# Substitutions in a minibinder against a HicB family antitoxin

The target was a HicB family antitoxin from a type II toxin-antitoxin system.

Target sequence: MKNEYTAVVKQEDDWWVGWIEEVPGVNCQEKTYEELKETLKITLKEALEFNRQDALTAAGSGYKEEKIAI

Starting binder sequence: PSVFERLYEKYKDNPFAMVEAALELEKRVQREATGPDAARLKQQAKQLAQSAKNFERFLQKHPDADPRESVRLFLILLHQFDDQLLELFVNQ

All structures and outcomes here were computed from predictions of the interface, not measured.

## Design 1: Q47F

Q47F, in the binder's third helix, came out about level with the starting baseline in the prediction. Glutamine had rested against target P24, and phenylalanine did the same. Aromatic rings often stack well on proline, but this one found no additional partner. Elsewhere, binder H79 lost contact with target W19. The substitution was not kept.

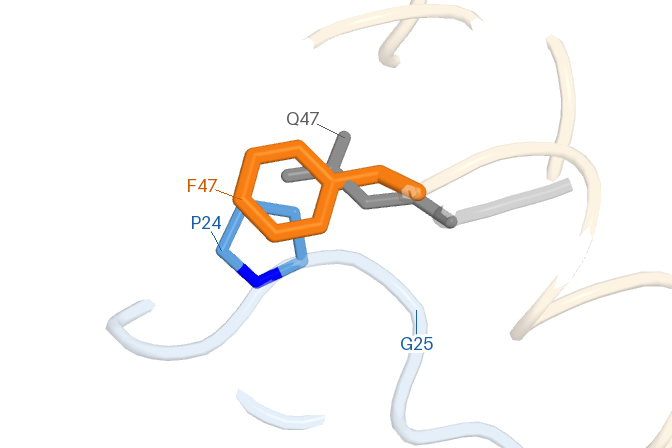
Q47F beside target P24 and G25, with the old side chain in gray, the new one in orange and target residues in blue. Only one of the repeated predictions is pictured each time, with dashes for its possible hydrogen bonds; the discussion ignores those that don't recur across predictions.

## Design 2: I76H

I76H, in the fourth helix, made the binder far less likely to bind, by the model. Isoleucine had lain against target E12, whereas histidine could not be placed reliably. A polar ring may be a poor replacement for a hydrocarbon against the glutamate's carbon stem, although the uncertain placement left the cause open. I76 stayed.

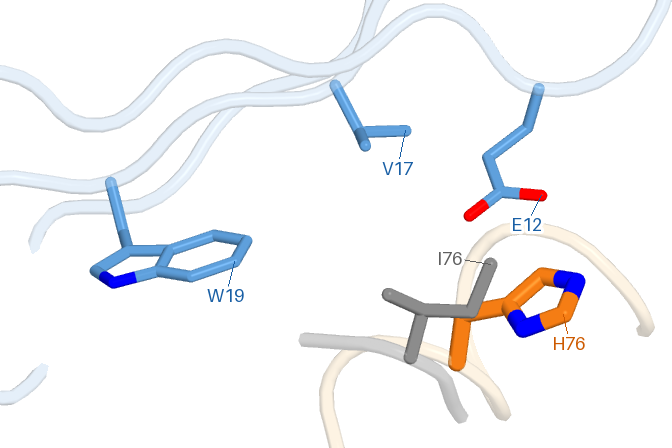
I76H with target E12, V17 and W19.

## Design 3: A65S

A65S, in the loop between the binder's third and fourth helices, came out behind in the prediction and was dropped. Serine still touched target W15, as alanine had, but binder L77 lost target V17 and Q29, and binder H79 lost target W19. A hydroxyl probably suited the tryptophan surface less well than a plain methyl group.

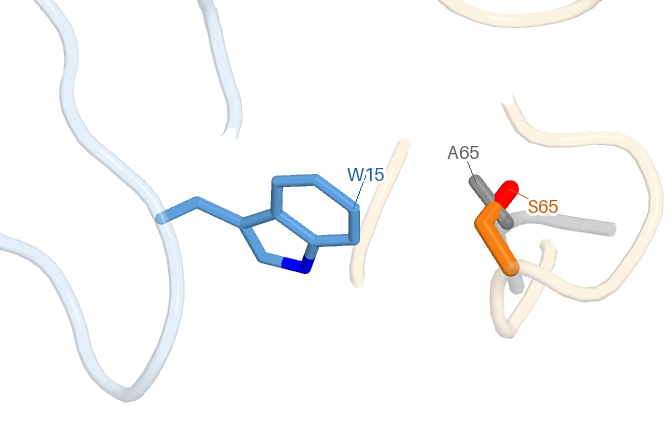
A65S next to target W15.

## Design 4: L23E

The prediction was essentially unchanged by L23E, in the binder's second helix. Neither leucine nor glutamate made a lasting contact with the target, which probably explained why the new charge mattered so little. Binder H79 again left target W19, suggesting that this loss alone carried little cost. The baseline remained the starting sequence.

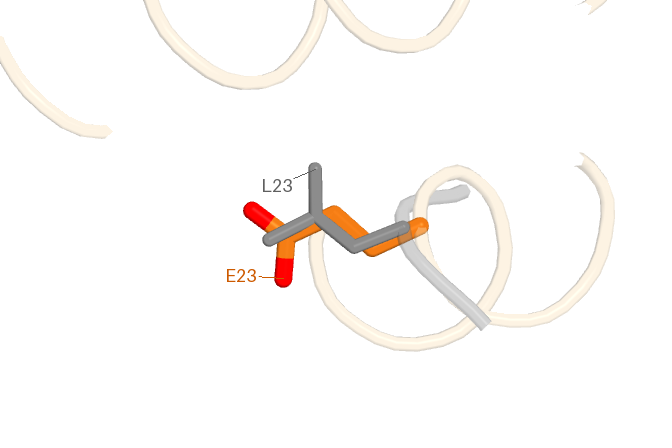
L23E, with no target residue near enough to be drawn.

## Design 5: F58E

With F58E in the third helix, the model judged binding less likely. Phenylalanine had covered target W15 and Q29. Glutamate instead touched target C28 and brought its negative charge near target E30, while binder K61 lost its salt bridge to target E35. Lost aromatic packing and charge repulsion plausibly both contributed, and F58 was retained.

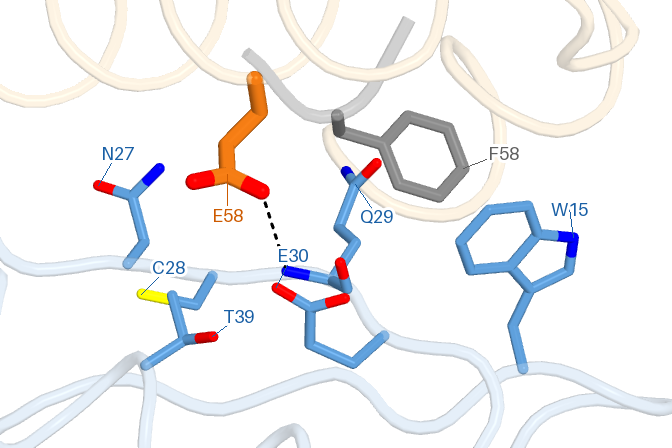
F58E among target W15, C28, Q29 and E30.

## Design 6: Q50D

Q50D, also in the third helix, fell far behind the baseline in the prediction and was discarded. Glutamine had only grazed target P24 and G25, and aspartate held no consistent contact. However, the salt bridges from binder K46 to target D54 and from binder R57 to target E46 disappeared. An acid placed between these basic residues may have distracted them from their partners, or been unwelcome facing an acidic target helix.

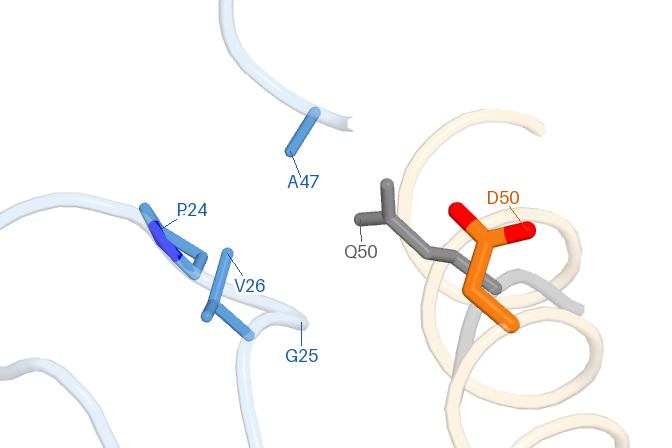
Q50D near target P24, G25, V26 and A47.

## Design 7: K61R

K61R, at the end of the third helix, left the binder less likely to bind, by the model. Lysine had formed salt bridges with target E30 and E35, but arginine kept only E30. Binder L77 also lost target V17 and Q29, though binder N54 gained a hydrogen bond to target T43. Lysine's compact charged tip seemed to fit between the acids better, and it stayed.

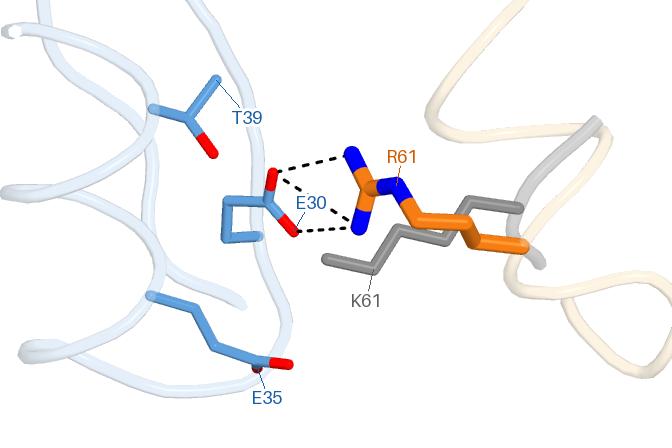
K61R with target E30, E35 and T39.

## Design 8: R72K

The reverse exchange, R72K in the fourth helix, came out behind in the prediction. Arginine had paired with target E12 and D13, whereas lysine settled on no partner. Arginine's longer reach and broad guanidinium group were probably needed to span these acids, so preserving the charge was not enough. R72 was retained.

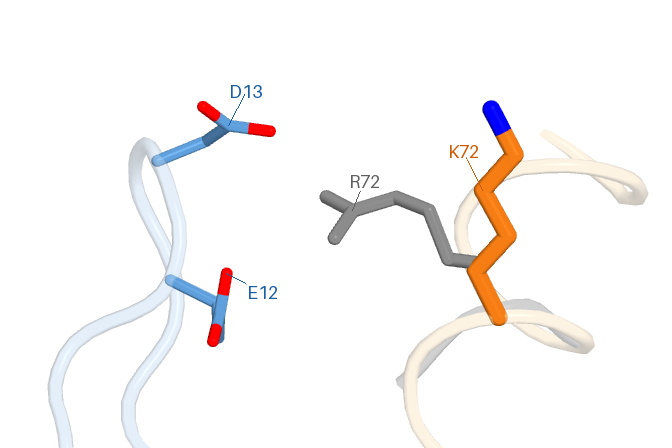
R72K beside target E12 and D13.

## Design 9: L73I

By the model, binding became less likely with L73I in the fourth helix. Leucine had nestled among target E12, W15, V17 and Q29, while isoleucine reached only W15 and Q29. Binder H62 and L77 lost packing as well. Moving the branch closer to the backbone apparently filled this site less well, and the substitution was set aside.

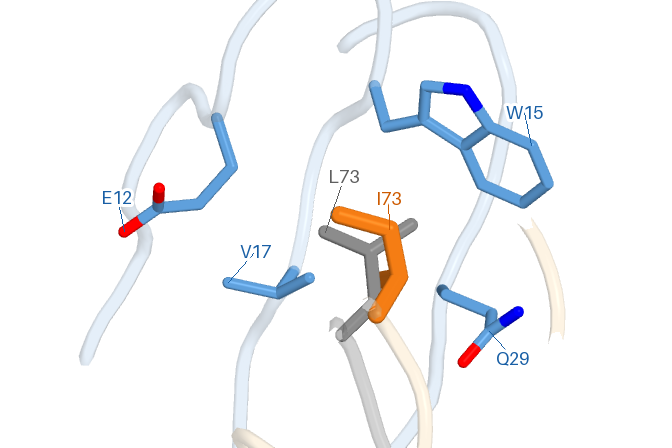
L73I among target E12, W15, V17 and Q29.

## Design 10: A65G

The loop substitution A65G trailed the baseline in the prediction and was not kept. Removing the methyl group removed the contact with target W15, and glycine may also have loosened the loop. Together with the serine result, this suggested that the position favored a small nonpolar side chain.

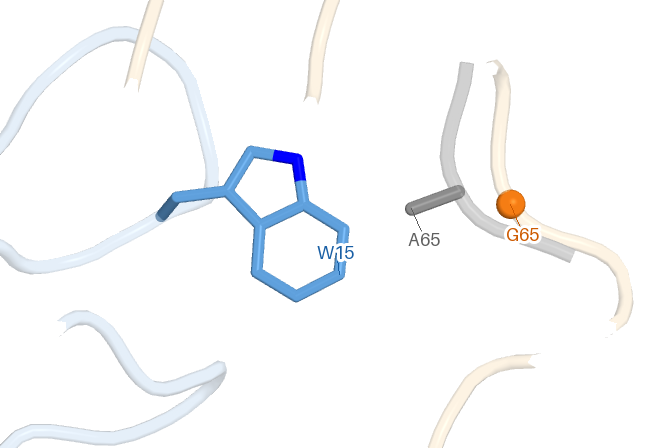
A65G next to target W15.

## Design 11: F58L

F58L put the design far behind in the prediction. Leucine still touched target W15 and Q29, so the contacts did not explain the size of the drop, which exceeded that for glutamate. Since both replacements fared poorly, the flat aromatic ring itself may have mattered. The baseline kept phenylalanine.

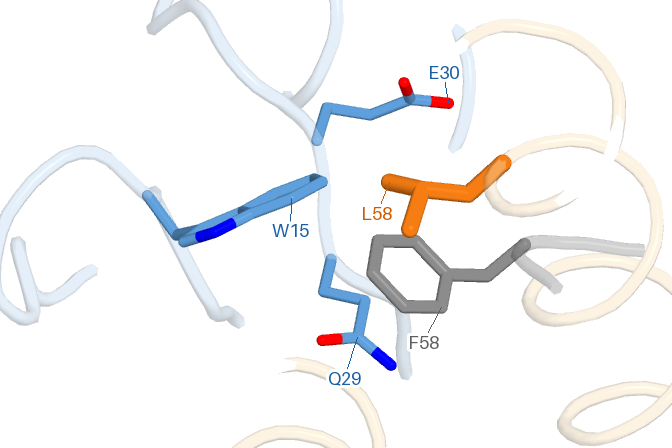
F58L with target W15, Q29 and E30.

## Design 12: L73M

The L73M design was less likely to bind than the baseline, by the model. Methionine preserved leucine's contacts with target E12, W15, V17 and Q29, although binder L77 lost target Q29 and binder H79 lost target W19. As with isoleucine, being hydrophobic and similar in size seemed insufficient without leucine's particular shape. L73 stayed.

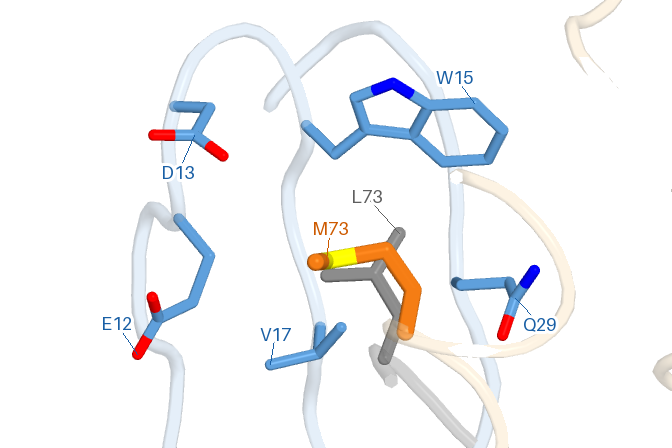
L73M among target E12, D13, W15, V17 and Q29.

## Design 13: Q80E

Q80E, in the loop after the binder's fourth helix, came out ahead in the prediction. Glutamate lay against target P24 just as glutamine had, so the contacts offered no clear explanation. The side chains are nearly the same shape, which hinted at an effect of charge or hydrogen bonding. Q80E was carried forward as the new baseline.

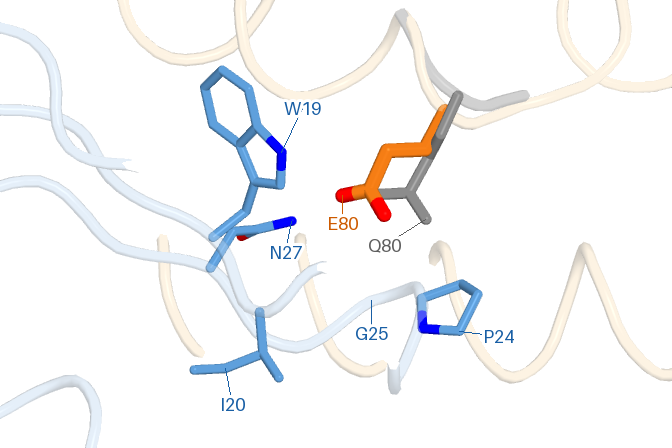
Q80E near target W19, P24, G25 and N27.

## Design 14: H62Y

Adding H62Y, in the loop after the third helix, made the binder more likely to bind, by the model. In the Q80E baseline, histidine had touched target W15 and hydrogen bonded to target E30. Tyrosine kept these interactions, packed against target E30 and K31, and added hydrogen bonds to target E35 and the K31 backbone.

The longer side chain probably helped by combining a broad packing surface with a hydroxyl able to donate and accept hydrogen bonds. H62Y+Q80E became the baseline.

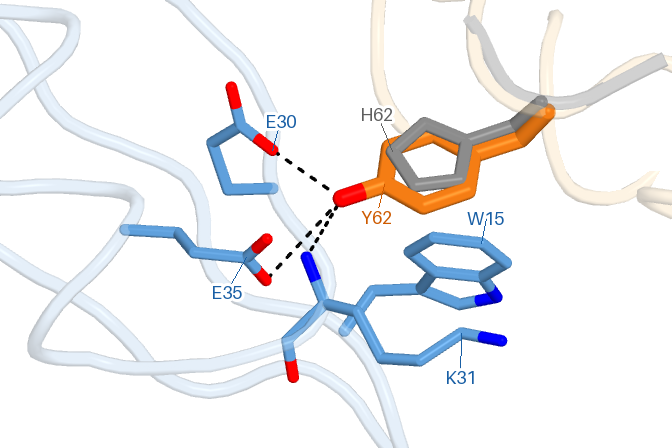
H62Y with target W15, E30, K31 and E35.

## Design 15: Q50M

Q50M was about as likely to bind as this baseline, by the model, and was not adopted. Glutamine had brushed target P24, G25, F50 and N51, while methionine settled onto target A47 and F50. Binder N54 lost hydrogen bonds to target N27 and the G25 backbone, perhaps offsetting the new packing. Tolerance of methionine suggested that aspartate's charge or short length, more than the loss of glutamine, had caused the earlier setback.

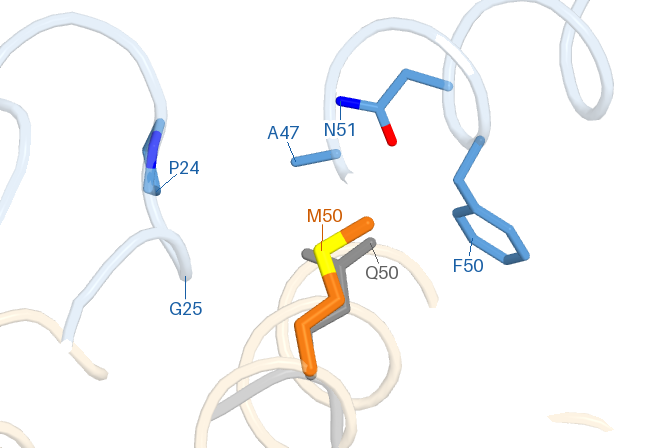
Q50M near target P24, G25, A47, F50 and N51.

## Design 16: F74H

F74H, in the fourth helix, came out neither ahead nor behind in the prediction. Each ring made only glancing contact with target Q29. Binder F55 and L73 gained packing against that same residue, while binder Y62 lost its hydrogen bond to target E35. The position seemed peripheral enough to accept a more polar ring, but the baseline was unchanged.

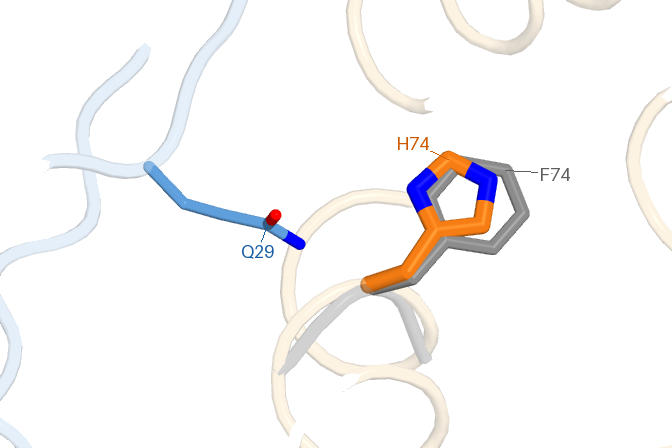
F74H beside target Q29.

## Design 17: S51R

The model made binding far less likely with S51R, in the third helix. Serine had hydrogen bonded to target N27. Arginine did so too and also pressed against it, while binder N54 lost a hydrogen bond to that residue. The bulky, charged side chain may have crowded a closely fitted polar site, despite adding contact. S51 was retained.

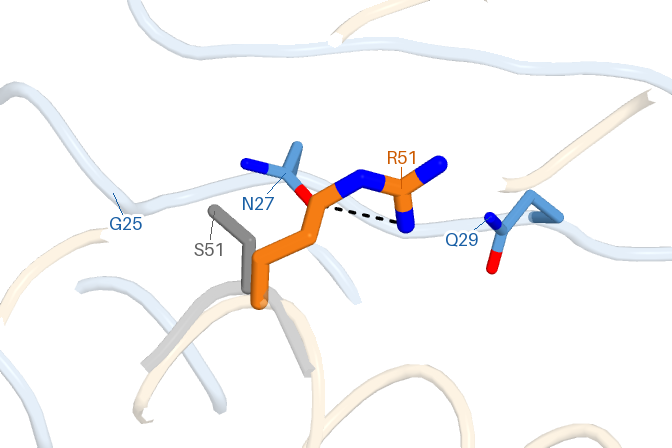
S51R with target G25, N27 and Q29.

## Design 18: K46F

K46F, in the third helix, finished behind the baseline in the prediction and was dropped. Lysine had laid its carbon chain against target F50 and paired its charge with target D54. Phenylalanine kept only the packing. Binder N54 also lost hydrogen bonds, and binder E80 left target P24. An aromatic pairing apparently could not replace lysine's combination of packing and charge.

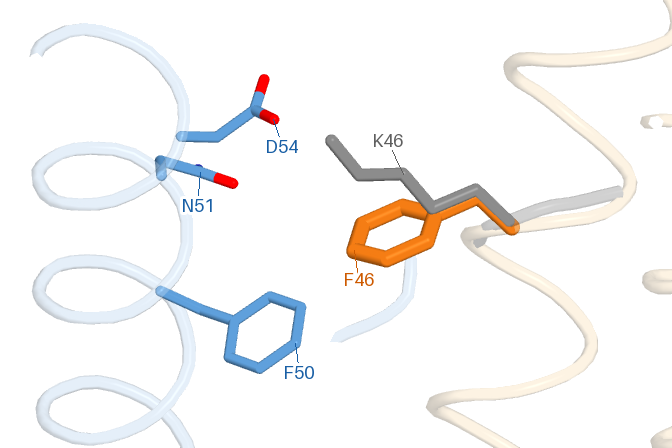
K46F beside target F50, N51 and D54.

## The final design

The best design was H62Y+Q80E, which came out far ahead of the starting binder in the prediction and had a confidently modelled interface. In this complex, binder E80 also hydrogen bonded to the backbone of target G25, a contact not seen when Q80E was first introduced.

Final binder sequence: PSVFERLYEKYKDNPFAMVEAALELEKRVQREATGPDAARLKQQAKQLAQSAKNFERFLQKYPDADPRESVRLFLILLHEFDDQLLELFVNQ

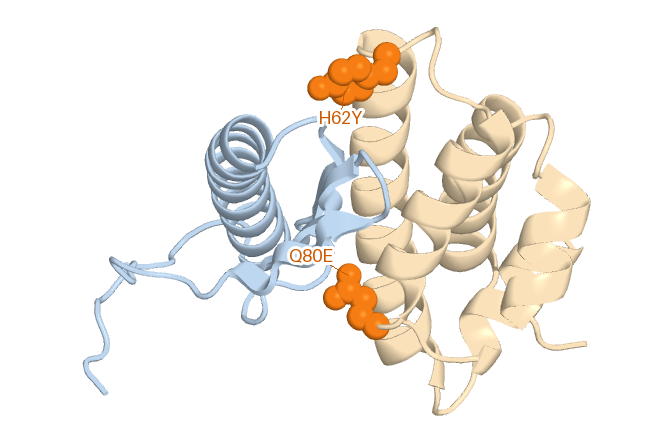
The whole final complex, with the target in pale blue, the binder in pale orange and the H62Y+Q80E side chains as orange spheres.

## What this target wanted from a binder

The predictions favored closely fitted packing around target W15, V17 and Q29. On the binder, this meant an aromatic ring at F58, a small methyl group at A65 and leucine specifically at L73, with hydrophobic I76 against target E12. Binder L77 extended the patch toward target W19, though it was never varied.

Around this patch, the predictions favored basic side chains matched to the target's acids: binder K46 with target D54, binder K61 with target E30 and E35, and binder R72 with target E12 and D13. Binder R57, also never varied, paired with target E46. Near target N27, the small S51 and its neighbor N54 supplied the binder's hydrogen bonds. The predicted gains came from tyrosine at binder position 62, which joined packing to hydrogen bonding, and glutamate at position 80.

The predictions disfavored acids at binder positions 50 and 58, bulky arginine at 51, histidine at 76 and loss of the charge at 46. They also disfavored seemingly conservative exchanges at 58, 61, 65, 72 and 73, where shape and reach appeared to matter alongside chemical class. Binder positions 23, 47 and 74 tolerated the substitutions tried, as did position 50 with methionine, but offered no predicted gain.